The target was a bacterial DUF1905 domain-containing protein, possibly represented here by just one domain.

Target sequence: MFEADLVRWPGESAWVFAPVPAEHAPERAGAFGRVPVTATVDGTRWATSVWRDKEAGWLLAVPKRIRAGKDHGDVVRVEVEVDPSRLGT

Starting nanobody, numbered sequentially like the target: QVQLVESGGGLVQPGRSLRLSCAASGYSVSDFGMAWYRQAPGKQRELVASILDEELIYYADSVKGRFTISRDNGKNTVYLQMNSLKPEDTAVYYCNVMFQGYWGQGTQVTVSS

Predicted starting complex, target first:
């Protein structure tokens, strides 16, 4: 659905994120900026969450097993679908 | 609002272990990412370890192999197991809800003879 440049964020974290453009992001945030989603990255689908950060916007963390060797600066193809069945209480 | 209560700090000799706890109330720890930061006198606060979910765990190089972050959803608590403590680990340790501005009050860890 969209392409994203992977980034390491925040600077001291070793985590790699795909920024989610507002047009593909959830319209509302949960209690901690978390929205459960089913994500697809380069054809691999898994259950996860997107996170709203005040500075960086919406972020999808992409685990090492999913990004298949891609890292900061590499491009991935991303789809995000909100998963209403996993709403927190 | 989420409330965070740290515990488990203290004075220990080098080479010993401590386990820090960060108990959350109001919300499940499975609903947010948690991080442990520390701040020594005269230094900037630094990230020590974080857990976003069971697949997304990070450790600073200075603690890798010695510290372990974990989450117990049944007790709604995040832990930092600190083994092989060194004087350089002396700091106030804070837990933090990631992506949000919620911090605990901190717990002092002092590693000294």
């Amino acid at each position: 659905m969209f392409e994203a440049d992977l980034v390491r964020w925040p600077g001291e974290s070793a985590w790699v994120f795909a920024p989610v453009p507002a047009e593909h992001a959830p319209e509302r945030a949960g209690a901690f900026g978390r929205v459960p989603v089913t994500a697809t990255v380069d054809g691999t689908r898994w259950a996860t969450s997107v996170w709203r950060d005040k500075e960086a916007g919406w972020l999808l963390a992409v685990p090492k097993r999913i990004r298949a060797g891609k890292d900061h600066g590499d491009v991935v193809r991303v789809e995000v679908e909100v998963d209403p069945s996993r709403l927190g209480t | 609002q989420v409330q965070l209560v740290e515990s488990g700090g203290g004075l220990v000799q080098p080479g010993r272990s401590l386990r820090l706890s960060c108990a959350a109330s109001g919300y499940s720890v499975s609903d947010f990412g948690m991080a442990w930061y520390r701040q020594a006198p005269g230094k900037q606060r630094e990230l020590v370890a974080s857990i976003l979910d069971e697949e997304l765990i990070y450790y600073a190089d200075s603690v890798k192999g010695r510290f372990t972050i974990s989450r117990d959803n049944g007790k709604n608590t995040v832990y930092l197991q600190m083994n092989s403590l060194k004087p350089e680990d002396t700091a106030v340790y804070y837990c933090n809800v990631m992506f949000q501005g919620y911090w605990g009050q901190g717990t002092q860890v002092t590693v000294s003879s």

Nothing here was measured: the structures are models, and every effect on binding comes from a computed interface score.

The first mutant was I51L, in CDR2 of the binder, where the isoleucine only grazed target W15. Predicted affinity was essentially unchanged, so the starting design remained the reference. The leucine grazed W15 too, and binder V97 lost its packing on target F32. Swapping similar hydrophobic side chains probably mattered little at so marginal a contact.

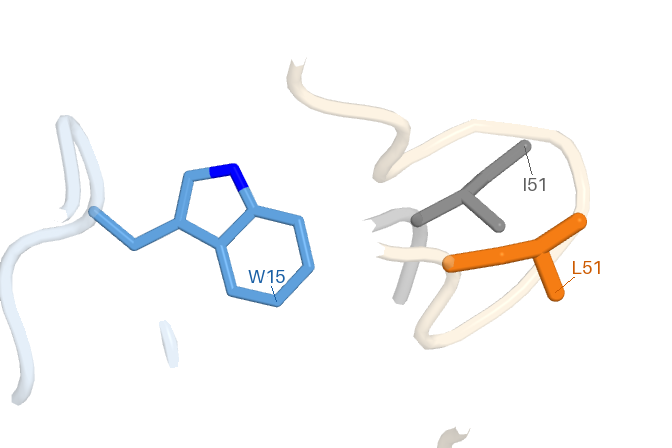
I51L beside target W15, with the old side chain in gray, the new one in orange and the target in blue. Each close-up shows one of several predicted models, with close polar atoms joined by dashes; the text follows the consensus of the predictions, so the two can differ.

D31K/Y102Q changed a CDR1 aspartate that formed a salt bridge with target R34 and a CDR3 tyrosine that brushed target F32. The mutant was about level with the reference by the score and was not kept. K31 hydrogen-bonded to the backbone of target G88 and packed on T89, while Q102 still brushed F32. Either the salt bridge was worth little or the new contacts made up for it.

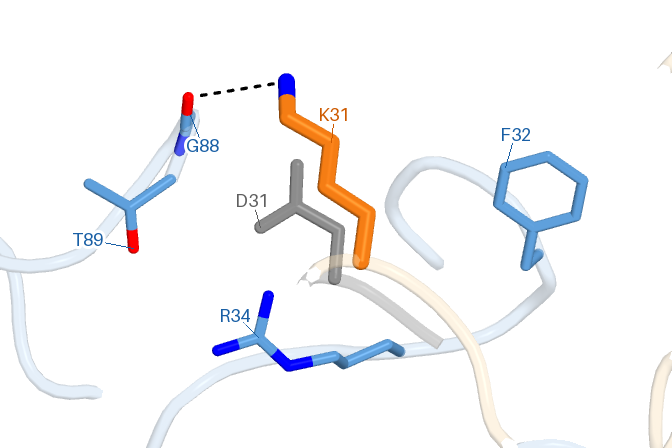
D31K with target F32, R34, G88 and T89.

In S50Q/L52F/Y102R, two substitutions fell in CDR2, where S50 lay against target W15 and L52 against W15 and W51. The third replaced the tyrosine at the edge of target F32. This was a far poorer predicted binder, and no reliable complex emerged. Two larger side chains may have crowded W15, though the arginine could also have contributed.

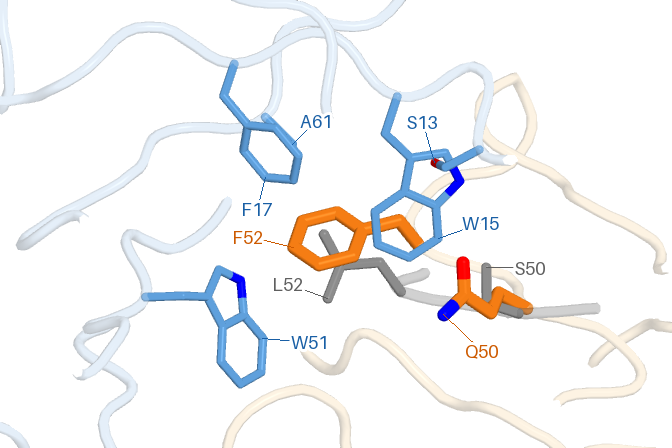
S50Q and L52F near target W15, F17 and W51.

F32Y/L56F/V97G touched all three CDRs. Binder F32 and V97 had both packed on target F32, and L56 on target W15 and P63. Predicted affinity increased greatly, and the mutant became the reference.

F56 kept the leucine's partners and added target A61 and V62, whereas Y32 only skimmed target W51 and G97 had no steady contact. Binder E55 gained packing on target P63, and F99 formed a backbone-to-backbone hydrogen bond with target K54. Several contacts went, including those from binder V2 and the Q100 hydrogen bond to target F32. A broad aromatic ring plausibly covered the nonpolar patch around P63 better than leucine, but the gain could not be assigned to any one substitution.

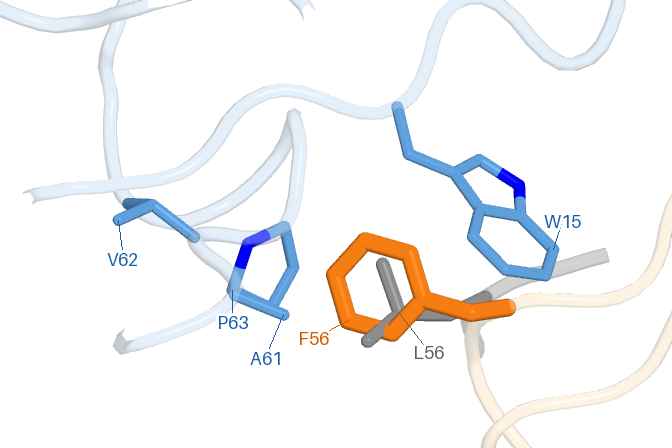
L56F with target W15, A61, V62 and P63.

Next came Y27N/G33D/F56Y. In CDR1, Y27 by now had no steady contact and G33 only approached target W51, while F56 covered target W15 and A61 to P63. The mutant was far inferior by the score and could not be placed on the target with confidence. A charge near the W51 ring or a hydroxyl in the nonpolar patch might each have been costly, since buried polar groups need partners.

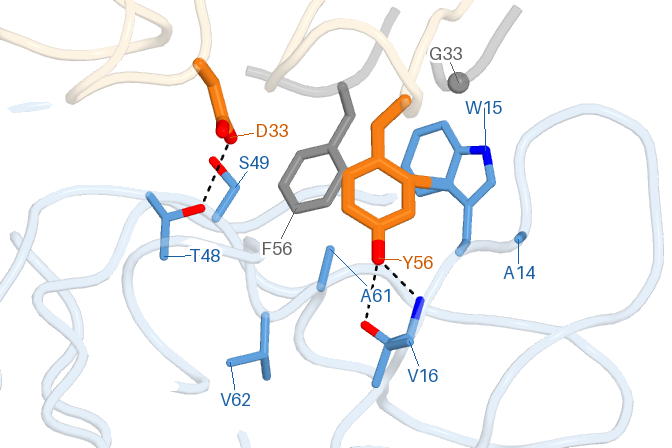
G33D and F56Y with nearby target residues, including W15, T48, A61 and V62.

S50F/Y58A altered two CDR2 residues that rested on target W15, with Y58 also reaching target E12 and S13. Predicted affinity decreased sharply, leaving no trustworthy pose. The pair added bulk at one spot on this target loop and removed a ring from another, and either could have spoiled the fit.

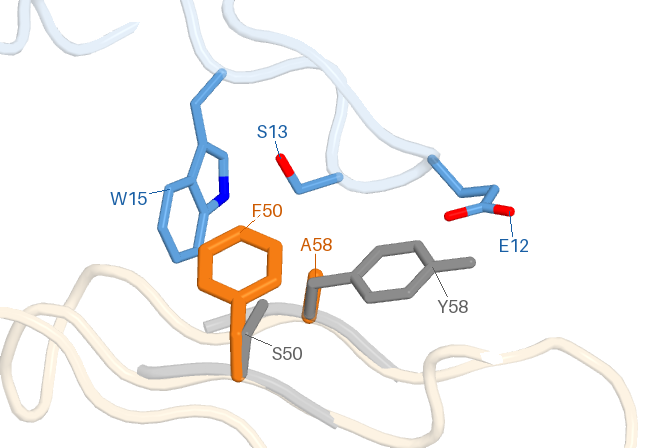
S50F and Y58A overlaid on the reference pose, with target E12, S13 and W15.

With G33N/E55D, the glycine near target W51 was replaced along with the CDR2 glutamate that packed on target P63 and paired with R65. The result was a much poorer predicted binder whose position was uncertain. Aspartate keeps the charge with a shorter reach, which may have weakened the contacts at P63 and the R65 helix. Asparagine may also have been too large or polar for position 33.

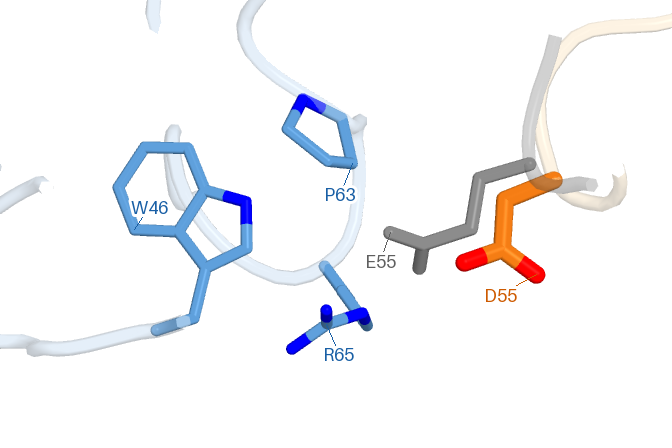
E55D overlaid on the reference pose, with target W46, P63 and R65.

G33A changed that same glycine, barely in contact with target W51, on its own. The score did not clearly separate it from the reference, which stayed in place. Alanine also just skimmed W51, so there appeared to be room for a methyl group.

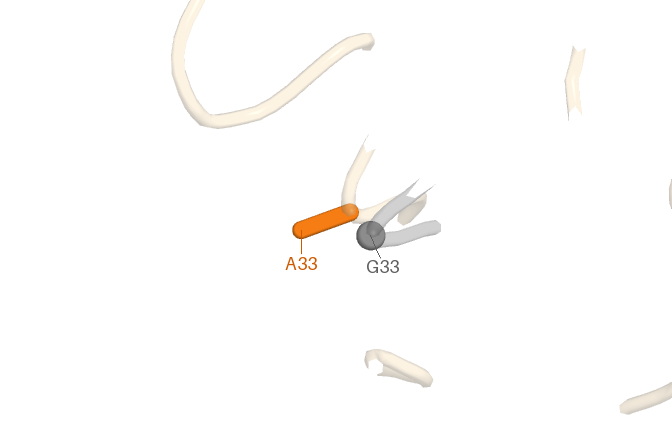
G33A, with no target residue near enough to be drawn.

F56L/F99G replaced two binder phenylalanines. F56 sat on the patch from target W15 to P63, and F99 in CDR3 packed among target W9, F17, W51, D53 and L59 while bonding to the K54 backbone. Predicted affinity decreased steeply, and no dependable complex was found. Glycine would leave that largely aromatic pocket empty, a likely cause, although the smaller residue at 56 may have added to the loss.

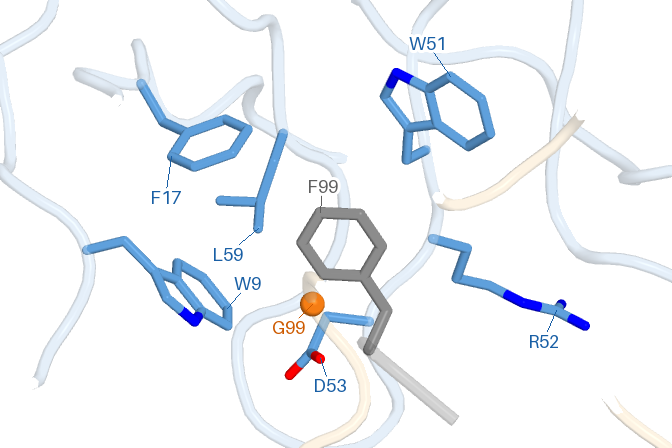
F99G with target W9, F17, W51, R52, D53 and L59.

The single substitution S50L replaced the serine lying against target W15. By the score it was far inferior, with no convincing pose. This showed that a change at 50 alone could undo the modelled interface. Leucine normally suits a tryptophan neighbor, so lack of space was a likely explanation.

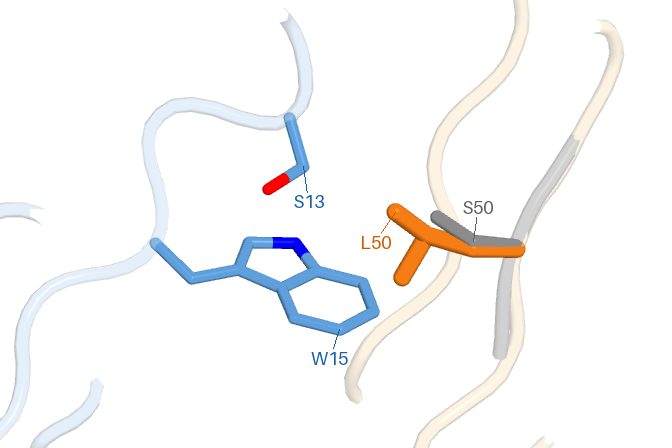
S50L overlaid on the reference pose, with target S13 and W15.

D53T/E55F/F56Y lay entirely in CDR2. Binder D53 barely reached target T48, E55 engaged target P63 and R65, and F56 covered the adjoining nonpolar patch. The mutant was a far poorer predicted binder and had no well-defined pose. Phenylalanine at 55 could not form the salt bridge, and the added hydroxyl at 56 was again a suspect, but the effects could not be separated.

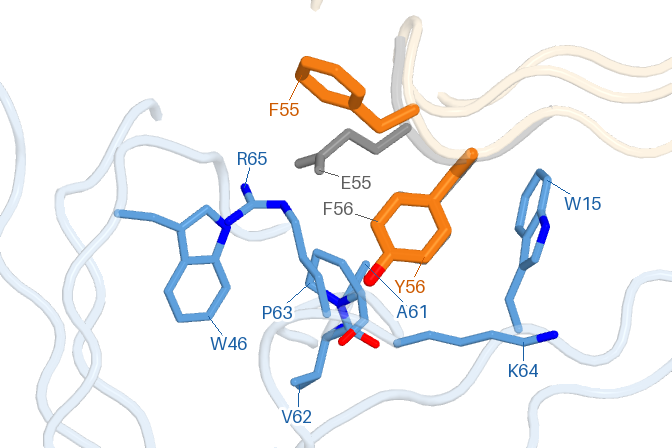
E55F and F56Y overlaid on the reference pose, with target W15, P63, R65 and their neighbors.

S28Y changed a CDR1 serine that had no steady contact with the target. Predicted affinity increased, and the mutant took over as the reference. The tyrosine made no steady contact either, and binder framework residue L47 lost its packing on target E12. The contacts did not explain the gain, though an effect on the shape of CDR1 was possible.

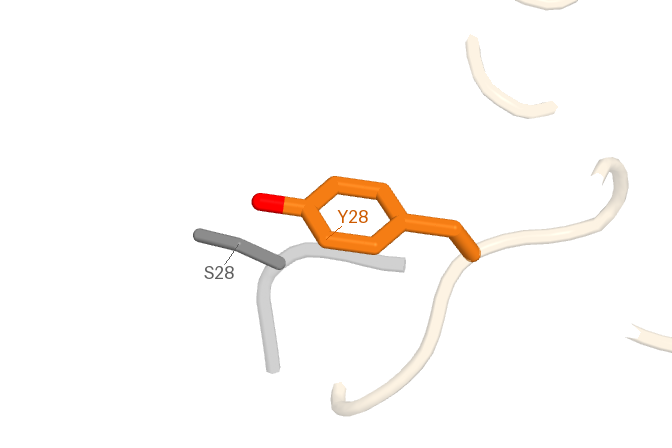
S28Y with the earlier binder overlaid on the new pose, and no target residue close enough to be drawn.

S50I put a branched side chain in place of the serine on target W15. It was a much poorer predicted binder than the reference. A pose was obtained this time, in which isoleucine still packed on W15 but binder E55 no longer packed on target P63. The extra bulk may have nudged CDR2 out of its best position, consistent with the leucine result.

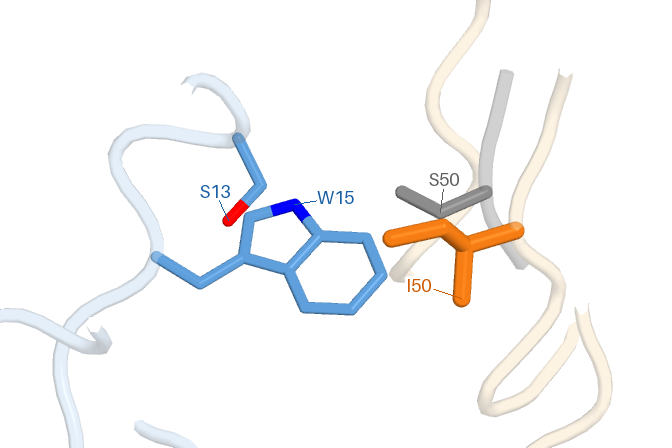
S50I with target S13 and W15.

In D53T/Y58N, the binder aspartate had barely reached target T48, and the tyrosine had lain across target E12, S13 and W15. The mutant proved far inferior by the score. T53 packed on target W51, and N58 retained S13 and W15 but lost E12. CDR1 contacts shifted as well: D31 gained a backbone hydrogen bond to target W51 and Y32 packed on target F32, while S30 lost its backbone hydrogen bond to target R34. Losing the broad ring at 58 was a plausible cause, but D53T was never tested alone.

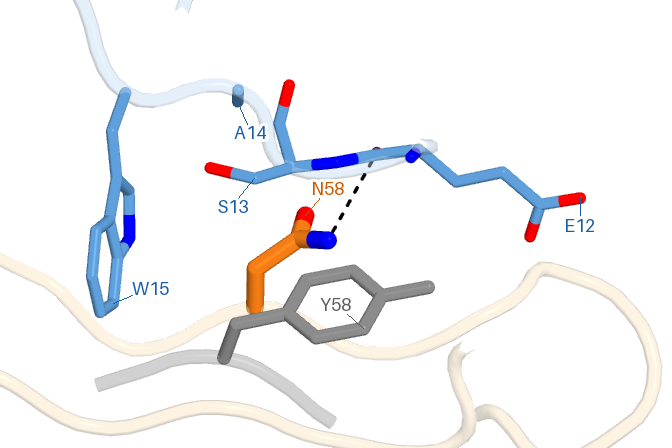
Y58N with target E12, S13, A14 and W15.

S50W/I51L/D53F combined changes at three CDR2 residues: S50 on target W15, I51 at its edge, and D53 just touching target T48. Predicted affinity decreased drastically, and the complex could not be modelled reliably. I51L had been neutral earlier, so suspicion fell on the two new rings, especially tryptophan at a position where even leucine had seemed too large.

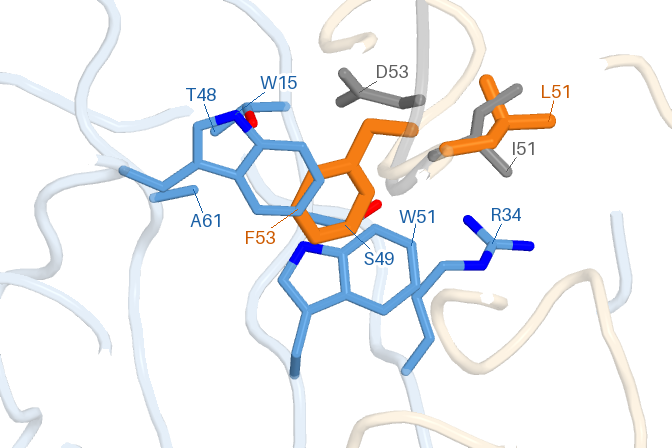
I51L and D53F overlaid on the reference pose, with target W15, R34, T48, W51 and their neighbors.

D31I/G33A replaced the CDR1 aspartate that packed and formed a salt bridge with target R34, plus the glycine, which now had no steady contact. This was a better predicted binder and became the new reference.

I31 packed on target F32 and A33 on target W51. Between them, Y32 took up packing and a hydrogen bond with target R34, while leaving target G33. Binder S30 traded its backbone hydrogen bond with R34 for a bond to the backbone of target T89. Nonpolar contact with two aromatic rings apparently outweighed the lost salt bridge. G33A had been neutral in an earlier reference, which suggested a role for isoleucine or for the pairing without proving either.

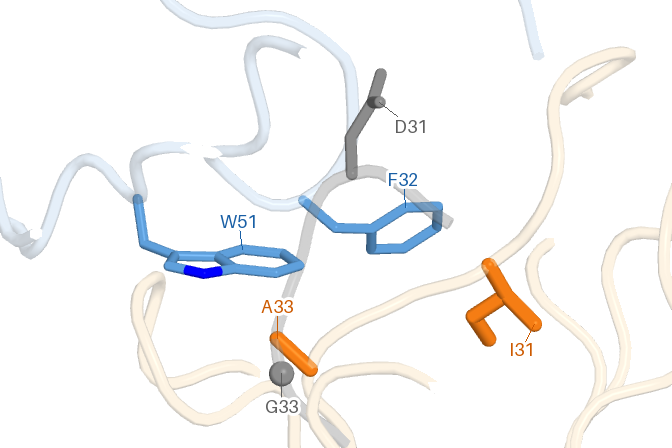
D31I and G33A with target F32 and W51, the earlier binder overlaid on the new pose.

E55D/F56L shrank two adjacent binder residues, the glutamate on target P63 and R65 and the phenylalanine on target W15, A61, V62 and P63. Predicted affinity decreased by a wide margin. D55 kept the salt bridge but lost P63, and L56 held only W15 and P63. Binder S30 also lost its bond to target T89, although F99 regained packing on target L59. Keeping the charge pair was not enough, which suggested that coverage of the A61 to P63 stretch mattered.

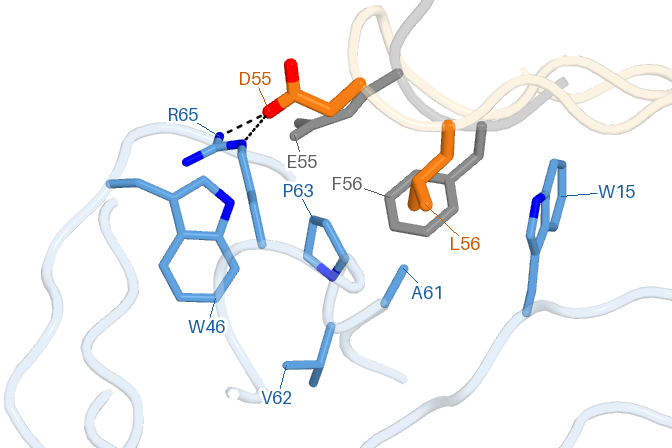
E55D and F56L with target W15, W46, A61, V62, P63 and R65.

For Y27V/S50Y/L52F, the original Y27 had no steady contact, S50 now only brushed target W15, and L52 nestled among target W15, F17 and W51. The mutant was far inferior by the score, and its placement was unreliable. Crowding near W15 was again the likely reason. L52F had only appeared alongside a larger residue at 50, so its own effect remained unknown.

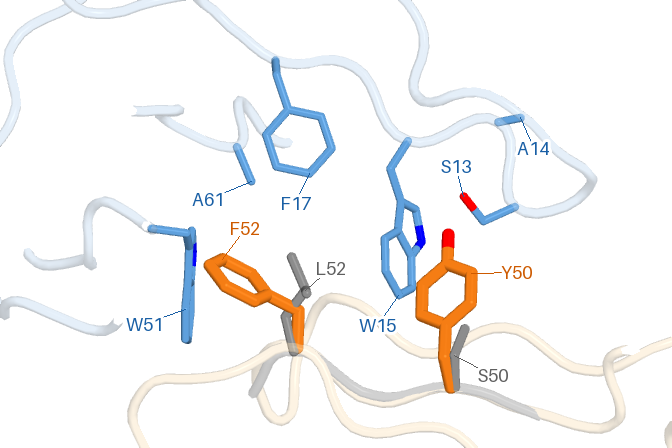
S50Y and L52F overlaid on the reference pose, with target W15, F17, W51 and their neighbors.

S30A removed the hydroxyl from the CDR1 serine that hydrogen-bonded to the backbone of target T89. Predicted affinity stayed about the same, and the reference was retained. Alanine only grazed target F32 and T89, so that hydrogen bond seemed to contribute little.

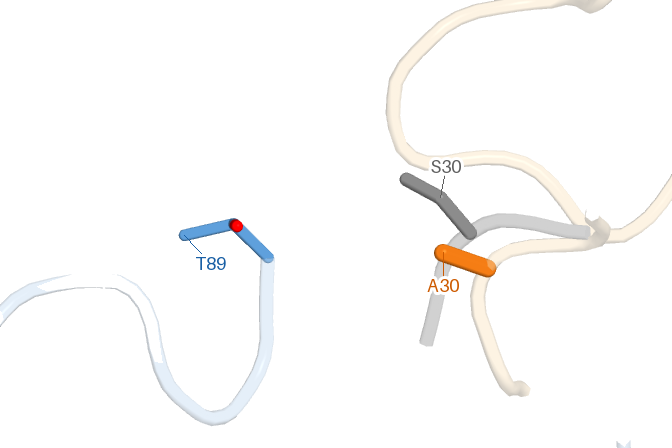
S30A beside target T89.

The best design overall was therefore the reference established by D31I/G33A, carrying S28Y/D31I/F32Y/G33A/L56F/V97G relative to the start. It was a far better predicted binder than the starting nanobody, with a confidently modelled interface.

Final sequence: QVQLVESGGGLVQPGRSLRLSCAASGYYVSIYAMAWYRQAPGKQRELVASILDEEFIYYADSVKGRFTISRDNGKNTVYLQMNSLKPEDTAVYYCNGMFQGYWGQGTQVTVSS

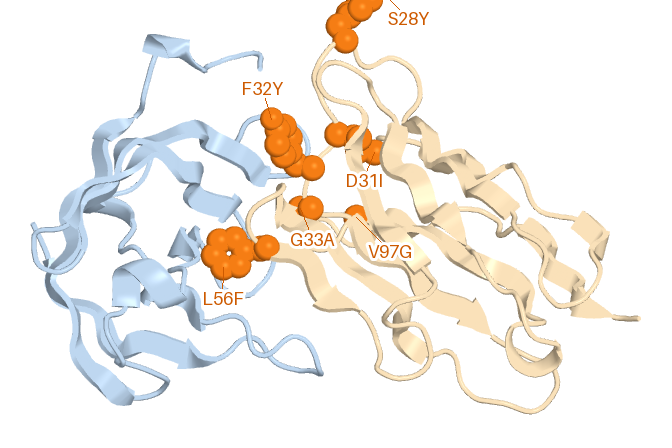
The final complex, with the target in pale blue, the binder in pale orange and side chains that differ from the start as orange spheres.

Overall, the predictions favored a closely fitted nonpolar surface around target W15 and W51. In the binder, that meant phenylalanine at 99 in the pocket of target W9, F17 and W51, phenylalanine at 56 across target W15 and A61 to P63, and tyrosine at 58 along the target's E12 to W15 loop. Glutamate at 55 reached both target P63 and R65, and L52 and M98 completed the packing on W15. In CDR1, the preferred combination was isoleucine at 31 against target F32, tyrosine at 32 on target R34 and alanine at 33 against target W51. Binder V2 and Q100 also met target F32. Most of these preferences came from combined substitutions, while tyrosine at 28 helped by itself for no evident reason.

The clearest thing to avoid was a larger residue than serine at binder position 50, since every such mutant was a far poorer predicted binder. With less certainty about the individual causes, the predictions also disfavored polar residues at 33, a shorter or uncharged residue at 55, tyrosine at 56, and loss of the rings at 56, 58 or 99. The salt bridge from binder position 31 and the hydrogen bond from S30 both appeared dispensable.